Minibinder mutations against Pseudomonas syringae DsbA

The target is the thiol:disulfide interchange protein DsbA from Pseudomonas syringae pv. tomato: AEPIESGKQYVELTSAVPVAVPGKIEVIELFWYGCPHCYAFEPTINPWVEKLPSDVNFVRIPAMFGGPWDAHGQLFITLDTMGVEHKVHAAVFEAIQKGGKRLTDKNDMADFVATQGVNKDDFLKTFDSFAVKGKIAQYKELAKKYEVTGVPTMIVNGKYRFDLGSAGGPEKTLQVADQLIDKERAAAKAAK

The starting design is a 73-residue minibinder: MPYFYIKKPESGKKASDEELDRNLEEYRRDFEEYIKENPDPSKVIKELFEEIYERMKEVYEEIKRERRRRKRR

The site on the target comprises the stretch from W32 to H37, a largely nonpolar patch around F65, P68 and W69, the more polar segment I96 to R102, and the segments T149 to T153 and D163 to P170. The binder meets it mainly through its N-terminal loop and third helix. All structures and outcomes here come from a structure prediction model, with nothing measured in an assay. Each trial mutates the parent sequence, meaning the best design so far, and is compared with it.

Trial 1 is Y3->N, replacing a loop tyrosine that rests against target H37, L164 and G168 to P170. The score is about level, so the parent sequence stays. N3 touches target L164 and G165 and hydrogen-bonds to the L164 backbone, which may offset the missing ring.

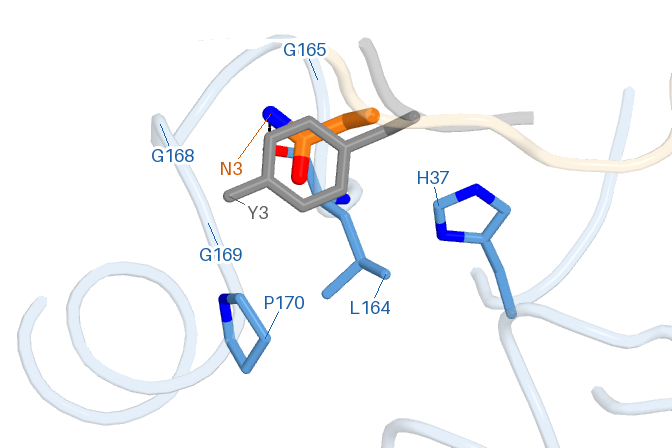
Y3->N, with the old side chain gray, the new one orange, and target residues including H37, L164 and G165 blue. Here and below, any dashes link polar atoms that lie close in one sampled model; the text goes by what most predictions agree on, which may be fewer bonds.

Trial 2 is Y3->N/K8->N. Besides the tyrosine, it replaces a loop lysine that leans on target F65 and pairs backbone to backbone with T149. The pair is probably inferior by the score and is dropped. Both asparagines only graze the target, and binder I6 loses target W32, suggesting a loosened loop.

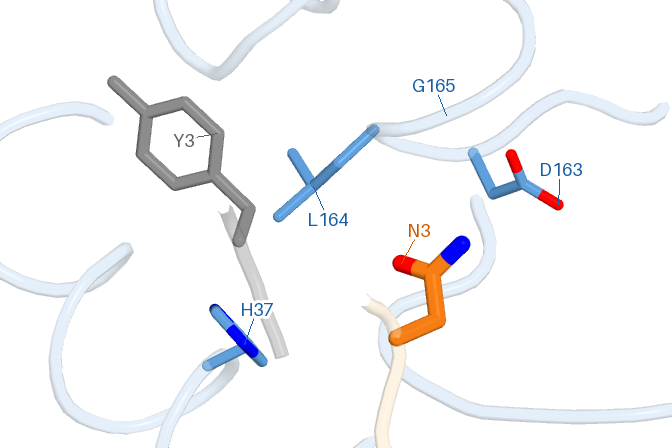
Y3->N near target H37, D163, L164 and G165, with the old binder overlaid on the new pose.

Trial 3, Y3->N/D30->E, couples the same tyrosine replacement with a change in helix 2, where D30 has no stable target contact. The score barely moves, and neither mutation is kept. N3 makes a backbone hydrogen bond to target H37, while E30 also finds no lasting partner, which may be why its extra length matters little.

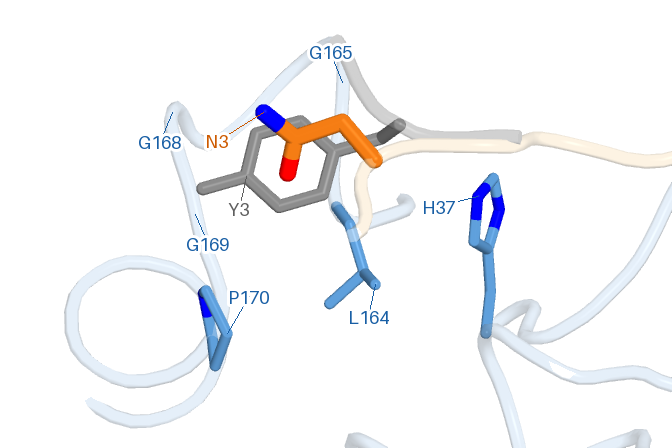
Y3->N with target H37, L164, G165 and G168 to P170.

Trial 4, Y3->D, puts an acid in place of the ring lying against target H37 and L164. It is inferior by the score and is discarded. The model cannot place this binder reliably. Since the similarly sized asparagine is tolerated, the negative charge is the likely problem.

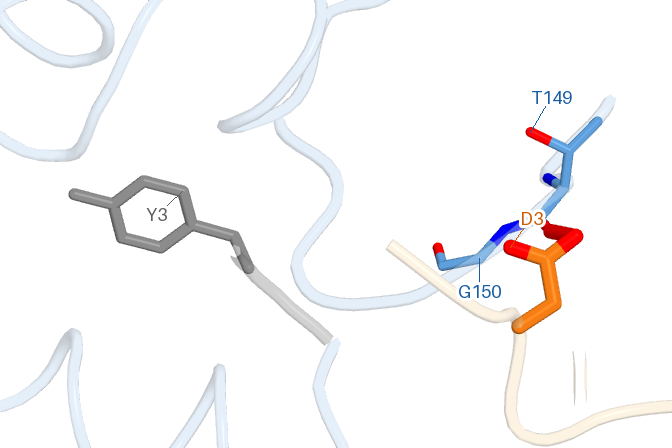
Y3->D near target T149 and G150, with the old binder overlaid on the new pose.

Trial 5 is P9->M in helix 1, where the proline sits against target F65. By the score the mutant is inferior, so proline stays. The new pose is too uncertain to interpret, but proline's rigid ring may help set the junction between loop and helix.

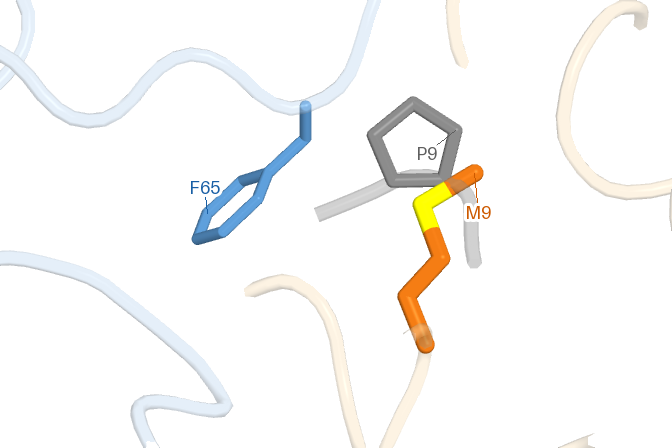
P9->M beside target F65, with the old binder overlaid on the new pose.

Trial 6, Y5->Q, changes a loop tyrosine lying along target G150, V151 and D163. The two designs are roughly tied by the score, and tyrosine remains. Q5 keeps those contacts and hydrogen-bonds to target T153 and the backbones of G150 and P152. A long polar side chain can apparently stand in for the ring.

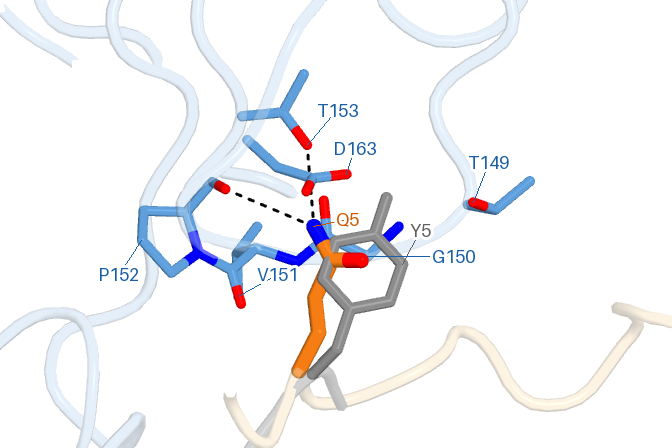
Y5->Q with target T149 to T153 and D163.

Trial 7 is F4->S/E51->Y. Loop residue F4 covers target P36 and H37, with a backbone hydrogen bond to H37. In helix 3, E51 touches target P68 and forms a salt bridge with R102. The result is far inferior by the score and is rejected. No dependable pose emerges. Losing the charge pair is a plausible cause, but the two mutations cannot be separated.

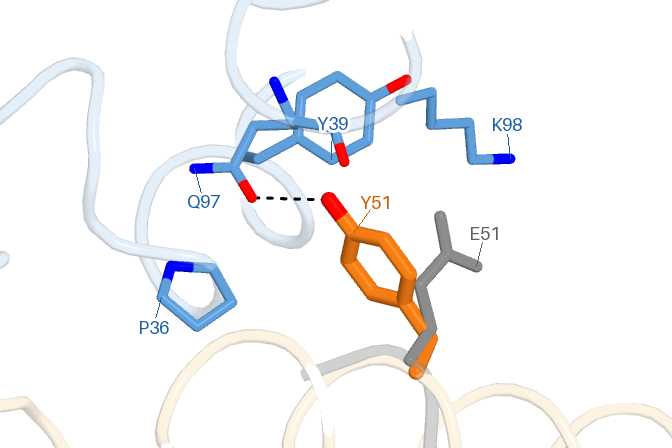
E51->Y near target P36, Y39, Q97 and K98, with the old binder overlaid on the new pose.

Trial 8 makes K8->N alone, at the lysine contacting target F65 and T149. Slightly superior by the score, it becomes the parent sequence. N8 retains the lysine's contacts, settles against target T149 and adds a hydrogen bond to the V148 backbone. The short amide seems to suit this stretch of target main chain.

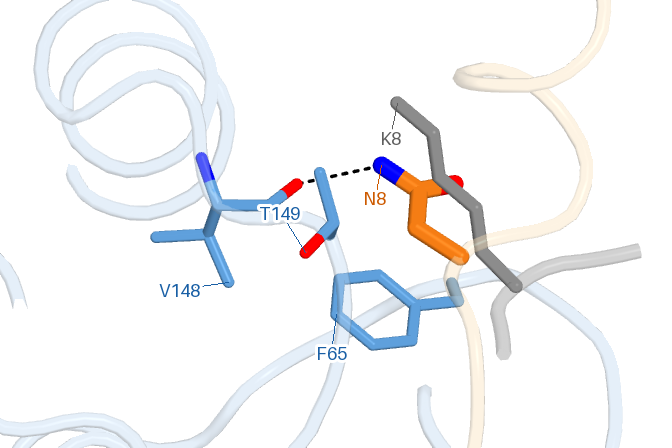
K8->N with target F65, V148 and T149.

Trial 9 is Y3->N/I52->Q. Y3 lies against target H37, L164, G169 and P170, while I52 in helix 3 meets target W32 and W69. This design is superior by the score, and both mutations are carried forward. Q52 hydrogen-bonds to target W69, N3 has no persistent contact, and the hydrogen bonds from binder F4 to target H37 and binder N8 to target V148 disappear. Only I52->Q distinguishes this sequence from that of trial 2, so it earns the credit in this background, probably because its amide can pair with the indole NH.

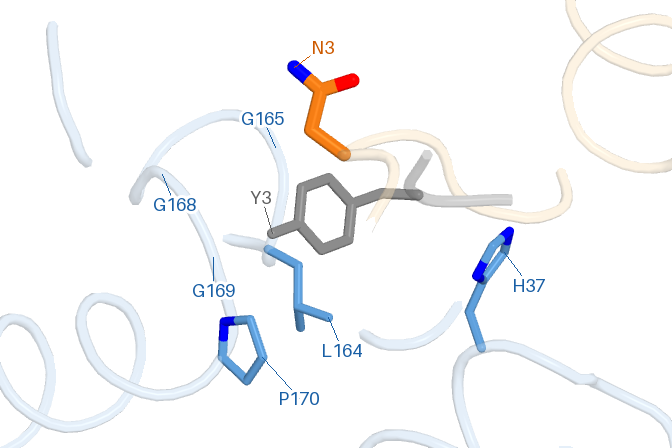
Y3->N alongside target H37, L164, G165 and G168 to P170.

Trial 10, V44->R, replaces a helix 3 valine nestled against target G100, K101 and R102. The score marks it far inferior, and valine stays. With no trustworthy pose, the likely explanation is that a long cation both crowds this spot and repels its basic target neighbours.

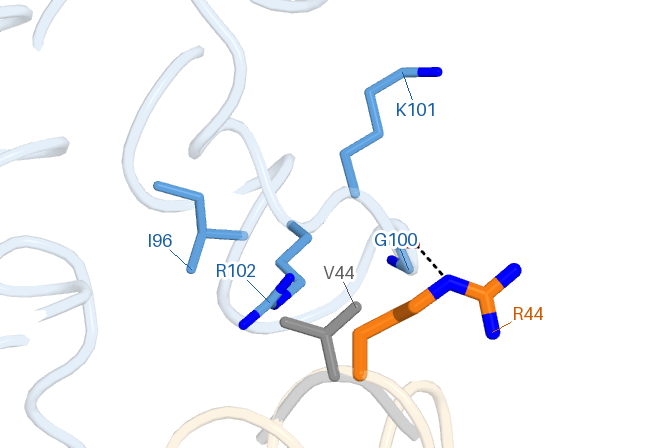
V44->R with target I96, G100, K101 and R102.

Trial 11 is F4->G, removing a loop ring that by now only brushes target H37. The mutant is superior by the score and takes over as the parent sequence. G4 has just faint contacts with target H37, V151, P152 and L164, which do not explain the gain. Glycine's flexibility may let the loop settle more easily.

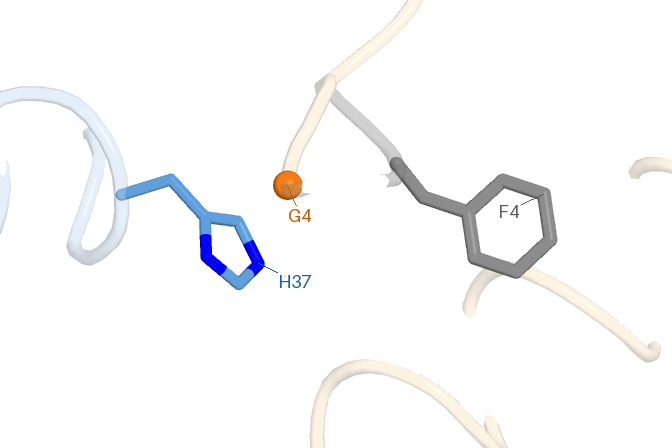
F4->G beside target H37.

Trial 12 is K7->I/D30->T. Loop residue K7 skims target W69, T149 and G150, and D30 in helix 2 now hydrogen-bonds to target H37. Far inferior by the score, the pair is set aside. Its placement is uncertain. Losing the histidine bond or putting a branched hydrophobe in the loop could each contribute.

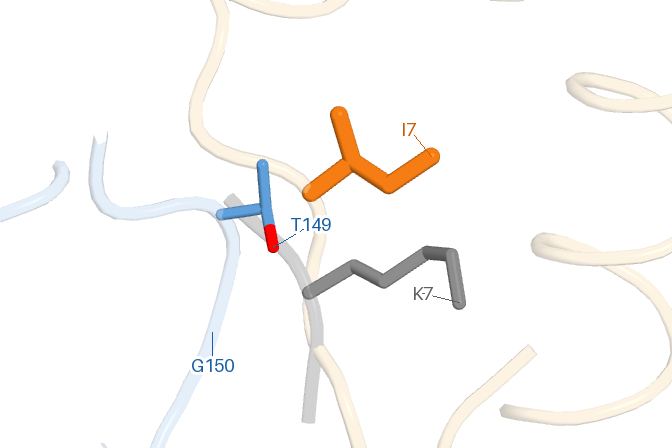
K7->I with target T149 and G150.

Trial 13 is Y5->I. The tyrosine now lies along target T149, G150, V151 and D163, hydrogen-bonding to T149 and the G150 backbone. The change is probably inferior by the score and is not adopted. I5 holds only target V151 and D163, although binder N3 gains contacts with target G165 and G168. Given that glutamine is tolerated, this position seems to favor reach and a polar tip.

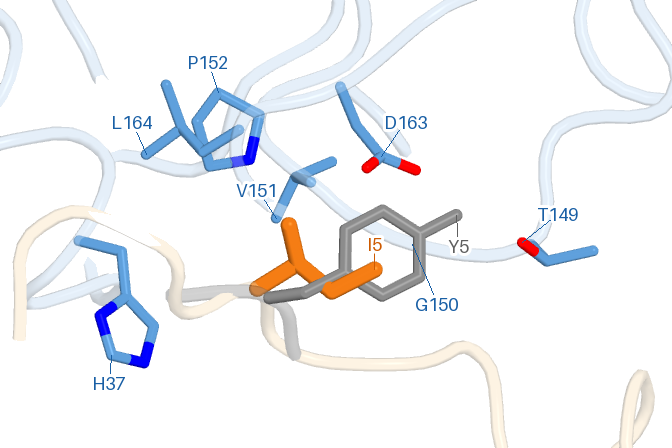
Y5->I with target H37, T149 to P152, D163 and L164.

Trial 14, I45->T, alters a helix 3 residue resting on target I96 and Q97. Threonine proves inferior by the score, leaving the parent sequence unchanged. T45 hydrogen-bonds to the side chain and backbone of target Q97 but gives up the packing. These polar bonds apparently do not repay the lost nonpolar contact.

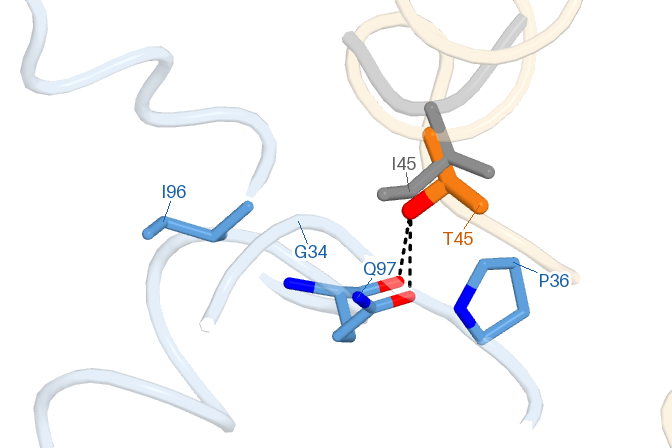
I45->T with target G34, P36, I96 and Q97.

Trial 15 is N3->D/N8->F, both in the loop. N3 touches target L164, and N8 contacts target F65 and pairs with the T149 backbone. By the score this variant is far inferior, and it is discarded. D3 pairs with the backbone of target G165, while F8 keeps the T149 bond and spreads across target A63, F65, W69 and V148 to G150, as well as V151. Elsewhere, binder Y5, I45 and Q52 lose contacts with target V151, I96 and W69 respectively. The ring may shift the binder, but aspartate at position 3 is also unfavorable in trial 4, so the blame cannot be divided.

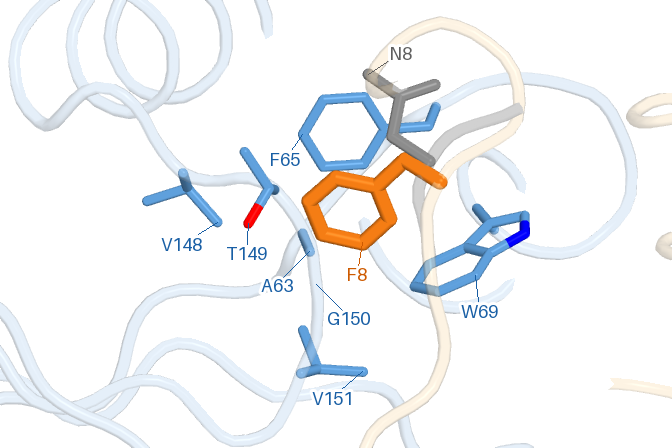
N8->F with target A63, F65, W69 and V148 to V151.

The best design is that of trial 11, carrying Y3->N/F4->G/K8->N/I52->Q. It is far superior to the start by the score, and its interface is predicted with moderate confidence. Its sequence is: MPNGYIKNPESGKKASDEELDRNLEEYRRDFEEYIKENPDPSKVIKELFEEQYERMKEVYEEIKRERRRRKRR

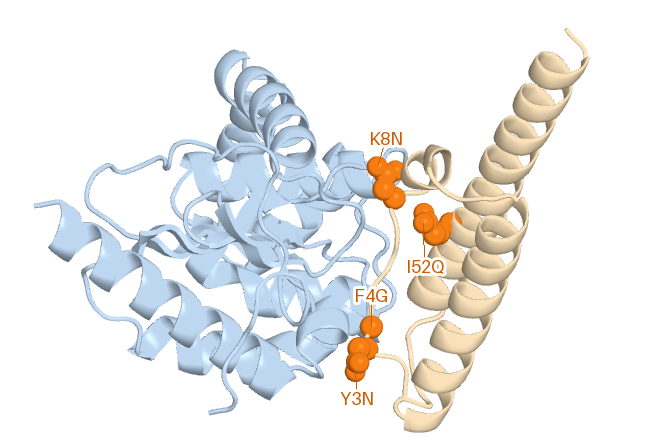
The final complex, with the target pale blue, the binder pale orange and side chains that differ from the start as orange spheres.

The predictions favor a binder whose loop follows the target backbone from T149 to V151. Binder position 5 suits a long side chain with a polar end, and position 8 a small amide beside target F65. Binder I6, which no trial varies, touches target C35 and W69 and pairs with the V151 backbone. Proline is preferred to methionine at position 9. Positions 3 and 4 need no aromatic ring, with asparagine tolerated at 3 and glycine favored at 4.

On helix 3, the predictions favor compact V44 against target G100 to R102, nonpolar I45 against target I96 and Q97, and Q52 as a hydrogen-bond partner for target W69. The modelled interface also retains binder L48 on target W32 and P68, binder E51 with target R102, and binder D30 with target H37, although no trial isolates those contacts. The predictions argue against an acid at position 3, a bulky cation at 44, a small polar residue at 45 and probably a branched hydrophobe at 5, and against adding contacts in one spot at the cost of established ones elsewhere.